Changing an antibody Fv against the DUF2218 domain-containing protein of Sedimenticola thiotaurini

Target sequence: MMTVTHIATGTGDIYLKKLCHYFARQVPATYSGTKARIEFPFAPCYIDIDQRQMKISIETDNQDALTEAENRLTEQLARLTQQDASTIRWVRSEPL

Starting heavy and light chains, each numbered sequentially: VH: EVQLVESGGGLVQPGGSLRLSCAASGFTFSRYSMSWVRQAPGKGLEWVANIDHIFGFIYYLDSLKGRFTISRDNAKNSLYLQMNSLRAEDTAVYYCARGRRGYRPIFDPWGQGTLVTVSS VL: DIQMTQSPSSLSASVGDRVTITCRASQGISNYLAWYQQKPGKAPKLLLYAASTLQSGVPSRFSGSGSGTDFTLTISSLQPEDFATYYCQQYSGRPPTFGQGTKVEIK

A model of the two together, with the target as the first chain:
């Protein structure tokens, strides 16, 4: 099971670094160029950015872990982007 | 059936090098993160390194950075560990281990291991 | 690094006994703990994860409990095939770390 959100932004590189720095206090977080990995113990999170958007994806076989990861990330994304949390939408799918 | 088969172990002098291989079968190798875990004779388990399946990010036990290099070849369903500047304390059975999806790093399954002996 | 300490280092028990092994983390790890069984000359086998969730195919006589820093593996009725060394492993922090192991011997 995978969940994905897309955040429309031209400053995804700044958000990627800020998310990584925030979570690195608690869990391993690594970034290189336009890609990052935040290693939540319950589910790894992957960030991939381009000039128009930031894509955040989480893969796990535990549905409860997906919900927890979505909630934690939505909270921080809302803070970083100054958007209402309700505008951040996650779409669940089967992983390829 | 899922199988992991390690090879490349042996006797080597201190300061020497070895390259370990792990052949994977029975699952889609490219969809799983992979680790090396070692066990010194009569001792416990120690995680060595991990390489992820999404972006290929690599993570080492800090004390081994610069001496060991993990890599993978998804086309050959193979995981590798290059070990350089070997020391007596590197003597161990080295296991190839598959990361459980969504639970890092939990290992299921493990290979049977390959013995590396570093001795003069 | 998060240190994992198991107790006891070894124990001897008879078939049918209830066996309890403890594992303590040097800092809080929530429930991010796995247990492995390793028989002599064999690779480790995953028994439990998330402190208490049984891996598929593991007999129900194995159970786990705990959260935070103190964890327990219990074998409710020891069988001859349970002669092995048991390891706990945290996956809350970096690097992942194992306990030193508990050897279970049959009298």
């Amino acid at each position: 099971m995978m969940t994905v959100t897309h955040i429309a932004t031209g400053t995804g590189d700044i958000y990627l670094k800020k998310l990584c720095h925030y979570f690195a206090r608690q869990v391993p977080a690594t970034y290189s160029g336009t890609k990052a990995r935040i290693e939540f113990p319950f589910a790894p999170c992957y960030i991939d950015i381009d000039q128009r958007q930031m894509k955040i994806s989480i893969e796990t076989d535990n549905q409860d872990a997906l919900t927890e990861a979505e909630n934690r990330l939505t909270e921080q994304l809302a803070r970083l982007t100054q958007q209402d949390a309700s505008t951040i939408r996650w779409v669940r799918s089967e992983p390829l | 059936e899922v199988q992991l088969v390690e090879s490349g172990g042996g006797l080597v002098q201190p300061g020497g090098s070895l390259r370990l291989s792990c052949a994977a079968s029975g699952f889609t190798f490219s969809r799983y993160s992979m680790s090396w875990v070692r066990q010194a004779p009569g001792k416990g388990l120690e995680w060595v390194a991990n390489i992820d399946h999404i972006f290929g990010f690599i993570y080492y036990l800090d004390s081994l950075k610069g001496r060991f290099t993990i890599s993978r070849d998804n086309a050959k369903n193979s995981l590798y560990l290059q070990m350089n500047s070997l020391r007596a304390e590197d003597t161990a059975v080295y296991y190839c281990a598959r990361g459980r999806r969504g639970y890092r790093p939990i290992f299921d399954p493990w290979g049977q291991g390959t013995l590396v002996t570093v001795s003069s | 690094d998060i240190q994992m300490t198991q107790s006891p280092s070894s124990l001897s028990a008879s078939v049918g006994d209830r066996v309890t092994i403890t594992c303590r983390a040097s800092q809080g790890i929530s429930n991010y703990l796995a247990w492995y069984q390793q028989k002599p000359g064999k690779a480790p086998k995953l028994l439990l994860y998330a402190a208490s969730t049984l891996q598929s195919g593991v007999p129900s006589r194995f159970s786990g409990s705990g959260s935070g820093t103190d964890f327990t593996l219990t074998i409710s009725s020891l069988q001859p095939e349970d002669f092995a060394t048991y390891y706990c492993q945290q996956y809350s922090g970096r690097p992942p770390t194992f306990g030193q192991g508990t050897k279970v011997e049959i009298k």

All structures and outcomes here are computed predictions, not measurements.

1. Q: Heavy Asp52 forms a salt bridge with target Arg37, and heavy Gly102 shares a backbone hydrogen bond with target Ala43. What does heavy D52F + G102L do? A: The modelled interface deteriorates sharply, and the parent sequence stays. No reliable pose emerges. Losing the charge pair or crowding the glycine's backbone contact could each be responsible.

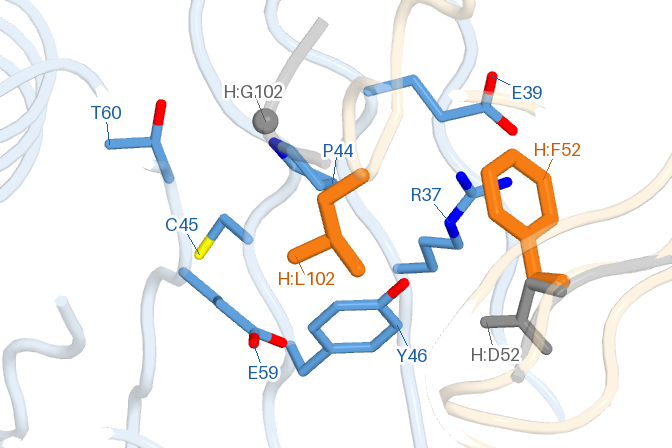
Heavy D52F + G102L overlaid on the parent's pose near target Arg37, Pro44 and Tyr46, with old side chains gray, new ones orange and target residues blue. These views use one predicted model apiece and draw its polar contacts as dashes; only those that persist from model to model count as bonds in the text.

2. Q: Heavy Ile54 rests against target Tyr46. How does heavy I54Q fare? A: Predicted affinity is essentially unchanged, and the change is not kept. Glutamine still lies against Tyr46. Heavy His53 trades its hydrogen bond to target Glu59 for contact with Tyr46, while some packing on target Ser32 and Pro28 disappears. Position 54 seems to tolerate a polar side chain.

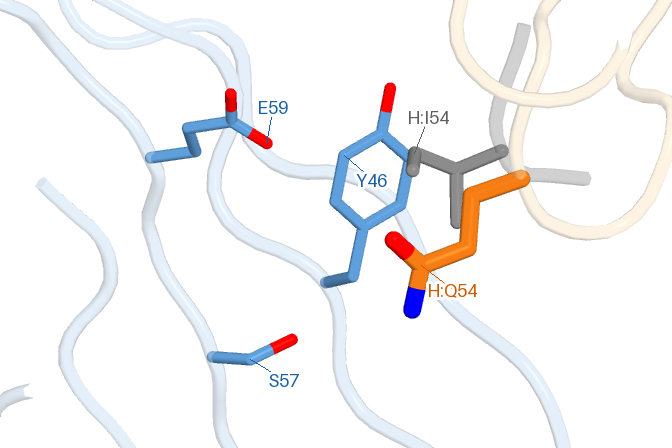
Heavy I54Q beside target Tyr46, Ser57 and Glu59.

3. Q: Heavy His53 and Tyr103 hydrogen-bond to target Glu59 and Asn62, respectively. What follows from heavy H53P + Y103F? A: A large predicted loss rules the variant out. Its placement is uncertain, but neither new side chain can form those bonds, and proline may also distort its loop.

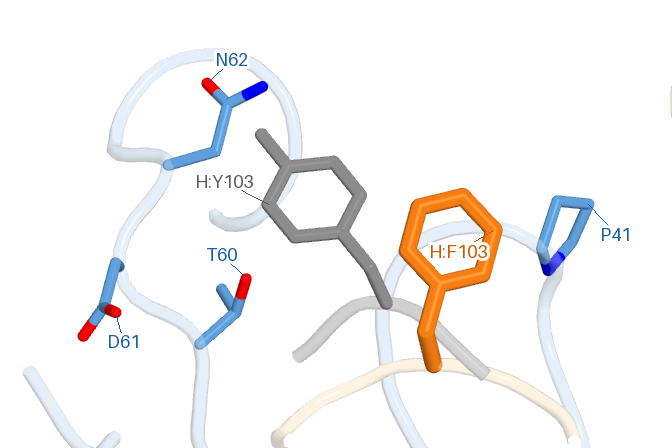
Heavy Y103F near target Pro41, Asp61 and Asn62.

4. Q: Light Tyr91 grazes target Pro41, and light Arg94 lies against target Pro28. What is the effect of light Y91F + R94Y? A: The predicted effect is negative, so the parent sequence stands. Light Phe91 meets target Phe42, as do heavy Tyr103 and light Asn31. Light Tyr94 keeps the Pro28 contact and hydrogen-bonds to target Glu39. These added contacts do not explain the loss.

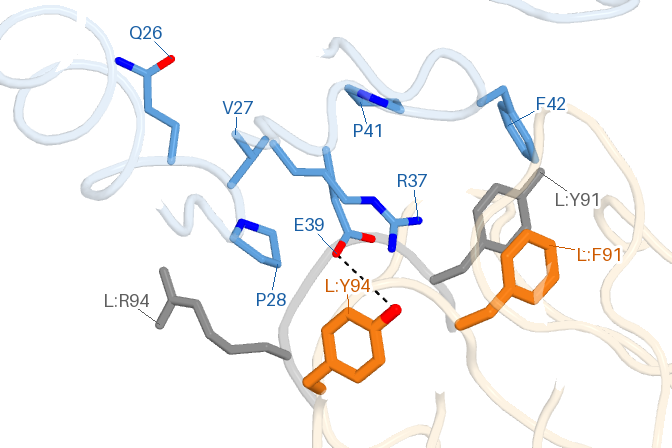
Light Y91F + R94Y with target Pro28, Glu39, Pro41 and Phe42.

5. Q: Heavy Phe57 covers target strand residues Thr30 to Ser32 and Lys35 to Arg37. What happens with heavy F57Q? A: This change is expected to reduce affinity greatly and is discarded. No dependable complex is predicted. The broad aromatic ring probably supplies packing across these strands that a flexible, polar amide cannot.

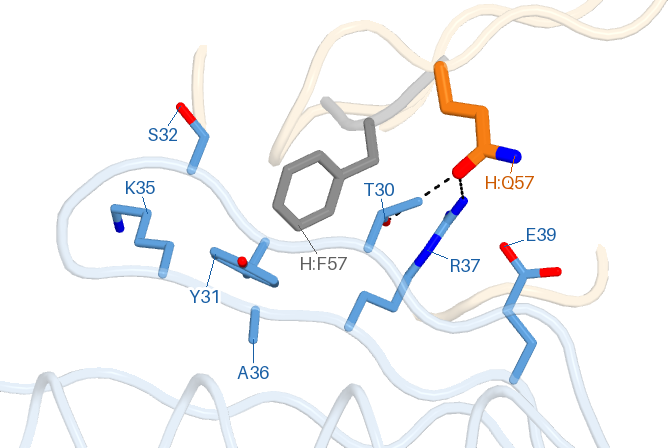
Heavy F57Q against target Thr30 to Ser32 and Lys35 to Arg37.

6. Q: Heavy Phe57 covers that same patch, while heavy Arg100 pairs with target Asp61. What about heavy F57M + R100I? A: The modelled interaction gets much weaker, and neither change is kept. The pose is unresolved. Methionine may be a poor substitute for a flat ring despite being hydrophobic, though removal of the salt bridge clouds that inference.

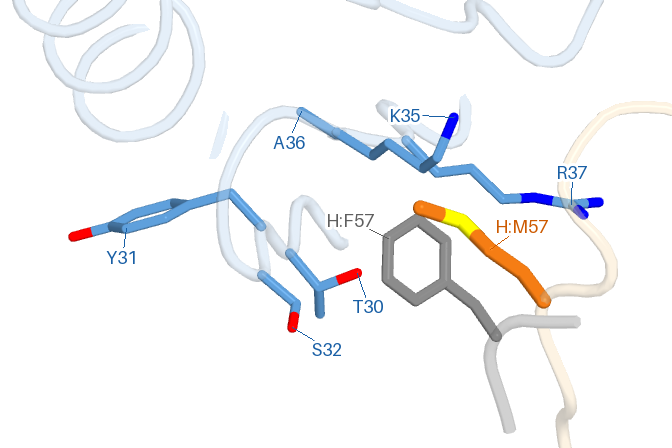
Heavy F57M near target Thr30, Tyr31, Lys35 and Arg37.

7. Q: Heavy Arg104 touches target Pro28 and Pro41 and holds target Glu39 through a salt bridge and a hydrogen bond to its backbone. Light Ser92 brushes Pro41. How does heavy R104D + light S92G turn out? A: The predicted effect is strongly negative, and the variant is dropped. There is no trustworthy pose to inspect, but aspartate would plausibly repel Glu39. The glycine's contribution cannot be separated.

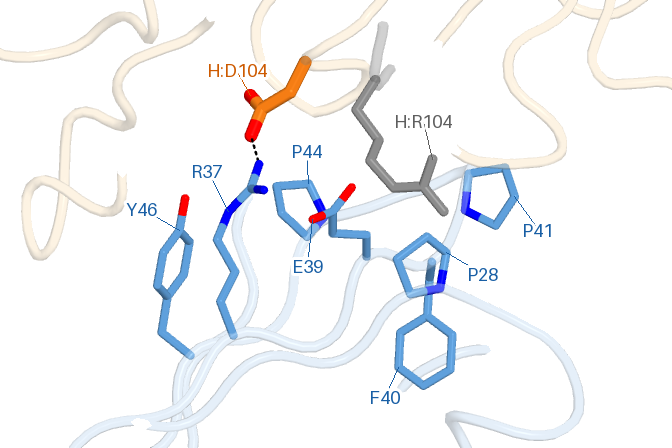
Heavy R104D beside target Pro28, Glu39 and Pro41.

8. Q: Heavy Phe55 sits on target Lys35, Ala36 and Tyr46 to Asp48, while light Tyr91 skims target Pro41. What comes of heavy F55L + light Y91N? A: Predicted affinity falls steeply, leaving the parent sequence in place. The antibody finds no clear placement. Leucine may cover the strand surface less well than phenylalanine, or shrinking light residue 91 may unsettle nearby loops.

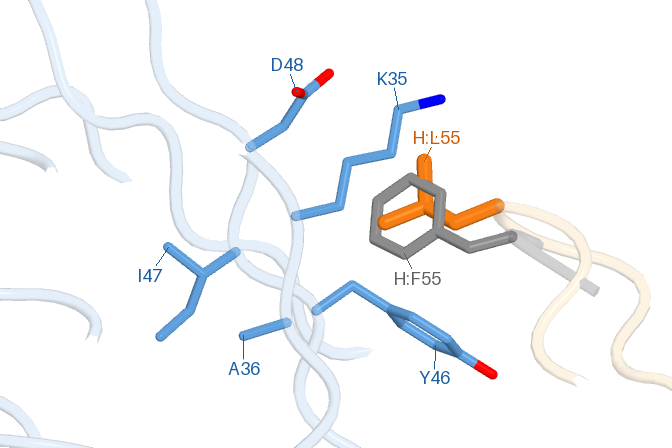
Heavy F55L near target Lys35, Tyr46 and Asp48.

9. Q: Heavy Asp52 pairs with target Arg37, whereas heavy Asp108 has no consistent target contact. What does heavy D52H + D108N bring? A: It brings a large predicted loss and is set aside. The geometry is again uncertain. Both variants lacking Asp52 fare badly, suggesting that its salt bridge matters, although each carries another change.

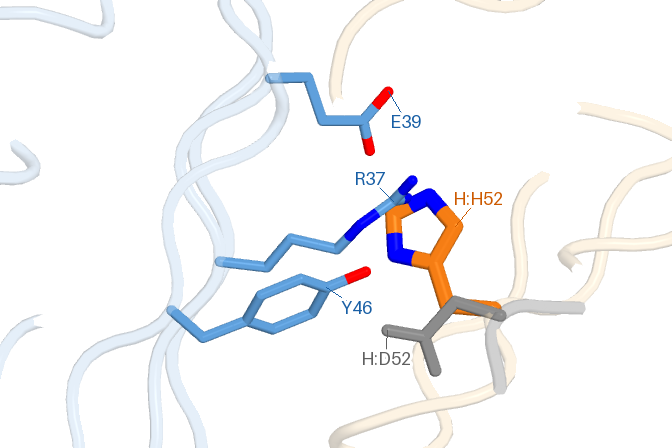
Heavy D52H overlaid on the parent's pose near target Arg37, Glu39 and Tyr46.

10. Q: Heavy Tyr103 hydrogen-bonds to target Asn62, and light Tyr91 just reaches target Pro41. How does heavy Y103T + light Y91H compare? A: The modelled interface improves, and this becomes the parent sequence. Heavy Thr103 only brushes target Phe42 to Pro44, and light His91 grazes Pro41. Heavy Tyr59 gains a hydrogen bond to target Arg37, while heavy His53 loses its bond to target Glu59. Smaller side chains may let the loops settle differently, but the contacts offer no clear explanation.

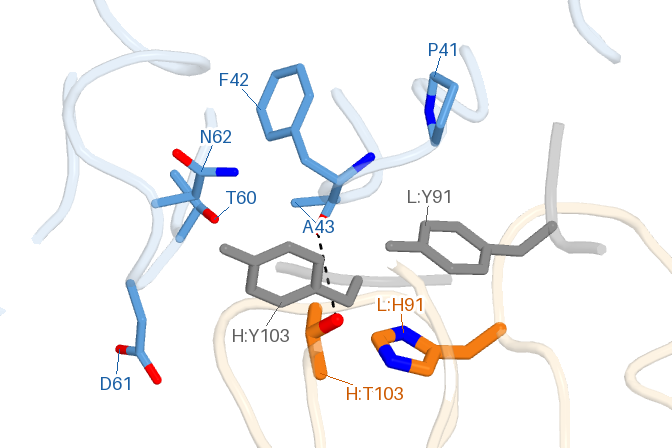
Heavy Y103T + light Y91H with target Pro41, Phe42, Ala43 and Asn62.

11. Q: Light Tyr32 now leans on target loop residues Pro41 and Phe42. What results from light Y32V? A: The modelled interaction gets weaker, so tyrosine stays. Valine keeps Phe42 but loses Pro41, and new contacts with Phe42 from heavy Thr103 and light Ala50 do not compensate. The ring's reach across this loop probably matters.

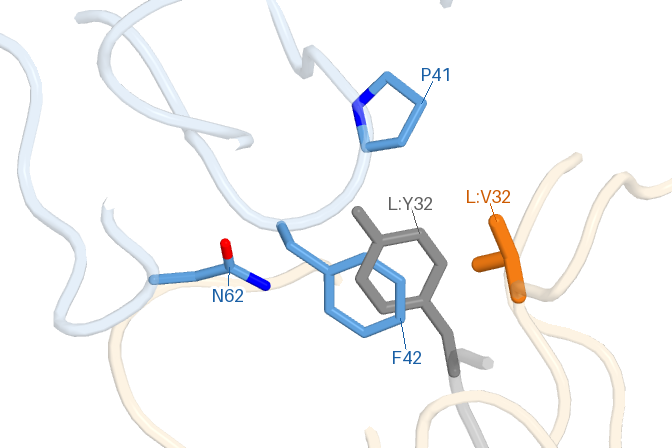
Light Y32V beside target Pro41, Phe42 and Asn62.

12. Q: Heavy Gly99 makes no lasting contact with the target. What does heavy G99E do? A: It is expected to enhance affinity and joins the parent sequence. Glutamate makes no lasting contact either. Heavy Tyr59 switches its hydrogen bonding from target Arg37 to target Thr30 and Glu39, and heavy Arg31 stops packing against target Leu96. The benefit is presumably indirect, perhaps through the shape of the heavy CDR3 loop.

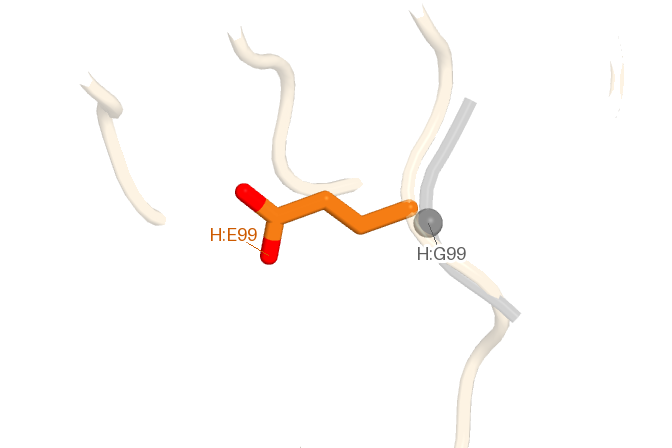
Heavy G99E, with no target residue near enough to be drawn.

13. Q: Light Ser92 makes only glancing contact with target Pro41. How does light S92D fare? A: The modelled interface deteriorates badly, and serine is retained. Aspartate finds no stable target partner. Heavy Arg104 gains a hydrogen bond to the backbone of target Phe40 but loses its salt bridge with target Glu39 and its packing on target Ala43. The added negative charge may draw this arginine out of position.

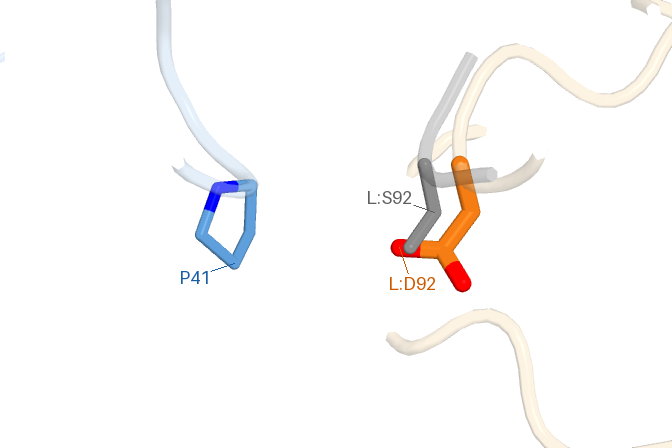
Light S92D near target Pro41.

14. Q: Heavy Ile54 contacts target Tyr46, and heavy Thr103 skims target Phe42 to Pro44. What follows from heavy I54V + T103R? A: A predicted gain makes this variant the parent sequence. Valine preserves the Tyr46 contact, and heavy Arg103 takes over the salt bridge to target Asp61 from heavy Arg100. Heavy Phe57 picks up target Tyr31, while heavy Tyr59 releases target Glu39. Position 103 may be a better place from which to reach Asp61, though valine could also contribute.

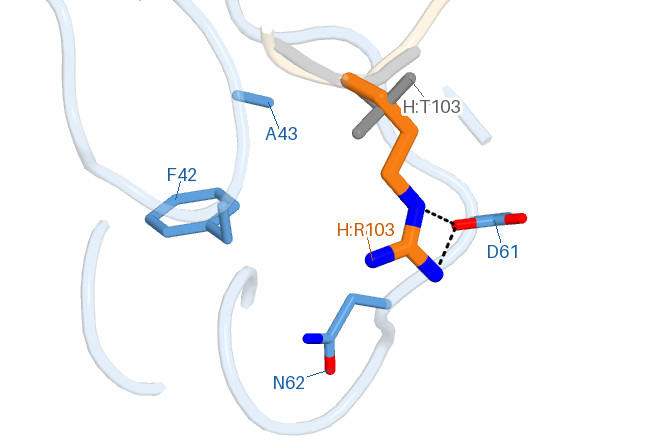
Heavy T103R with target Phe42, Ala43, Asp61 and Asn62.

15. Q: Heavy Arg103 pairs with target Asp61, and light Arg94 now touches target Pro28 and pairs with target Glu39. What happens with heavy R103I + light R94E? A: The predicted effect is severely negative, so both arginines stay. Isoleucine rests on target Asn62, and heavy Arg100 reclaims Asp61. Light Glu94 still touches Pro28 but sits close to Glu39, whose backbone loses its hydrogen bond from heavy Arg104. Repulsion between the glutamates is a likely contributor.

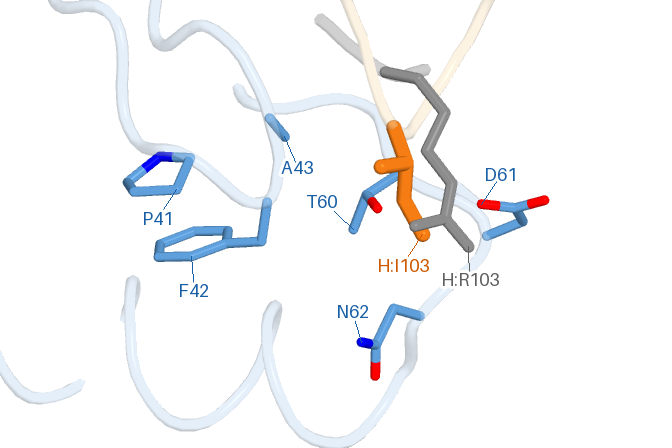
Heavy R103I near target Phe42, Asp61 and Asn62.

16. Q: Heavy Phe55 covers target Lys35 and Tyr46 to Asp48, while heavy Arg104 bonds to target Glu39 and touches target Pro41 and Ala43. What is the effect of heavy F55M + R104F? A: The modelled interaction gets far weaker, and the parent sequence holds. Methionine keeps most of the patch but misses target Ile47. Heavy Phe104 merely lies against Glu39, without the salt bridge or backbone bond. Losing those bonds probably hurts, although neither change is tested alone.

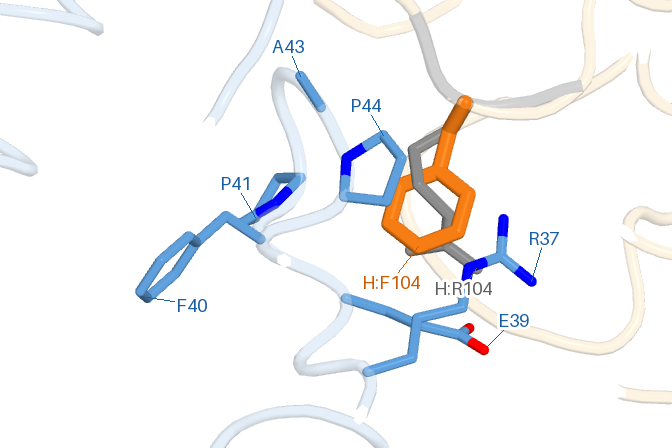
Heavy R104F beside target Glu39, Pro41 and Ala43.

The best design overall is variant 14, which carries heavy I54V + G99E + Y103R and light Y91H and shows a large predicted gain over the start.

Its sequence: VH: EVQLVESGGGLVQPGGSLRLSCAASGFTFSRYSMSWVRQAPGKGLEWVANIDHVFGFIYYLDSLKGRFTISRDNAKNSLYLQMNSLRAEDTAVYYCARERRGRRPIFDPWGQGTLVTVSS VL: DIQMTQSPSSLSASVGDRVTITCRASQGISNYLAWYQQKPGKAPKLLLYAASTLQSGVPSRFSGSGSGTDFTLTISSLQPEDFATYYCQQHSGRPPTFGQGTKVEIK

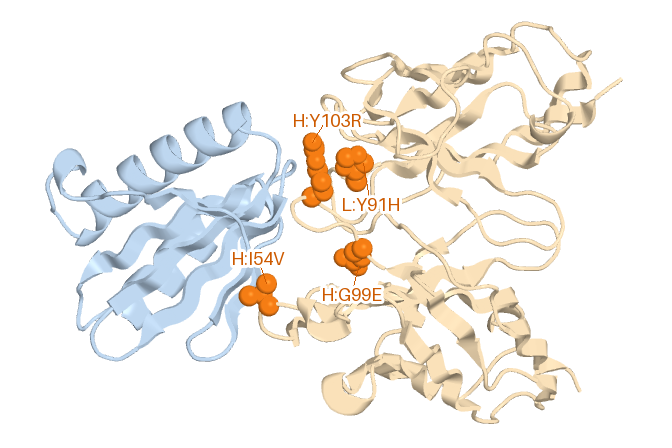
The final complex, with the target pale blue, the antibody pale orange and side chains that differ from the start as orange spheres.

On the target's strands, the predictions favor aromatic cover: heavy Phe57 over target Thr30 to Ser32 and Lys35 to Arg37, and heavy Phe55 over target Lys35 and Tyr46 to Asp48. The evidence is firmer for Phe57, which is changed on its own. Nearby, they favor an acidic heavy Asp52 facing target Arg37, with heavy Tyr59 hydrogen-bonding to target Thr30. Heavy position 54 is more permissive.

The target's acidic residues appear to suit arginines. Heavy Arg104 and light Arg94 meet target Glu39, heavy Arg101 meets target Glu59, and heavy Arg103 meets target Asp61, though no variant isolates any of these pairs. The predictions also favor light Tyr32 across target Pro41 and Phe42, and glutamate at heavy 99 despite its lack of steady contact. Heavy Gly102 supplies a backbone hydrogen bond to target Thr60 and is probably best left small.

The changes to avoid, by these predictions, are non-aromatic replacements at heavy 55, heavy 57 or light 32, removal of heavy Asp52 or Arg104, and negative charge at heavy 104, light 92 or light 94, around target Glu39 and Pro41.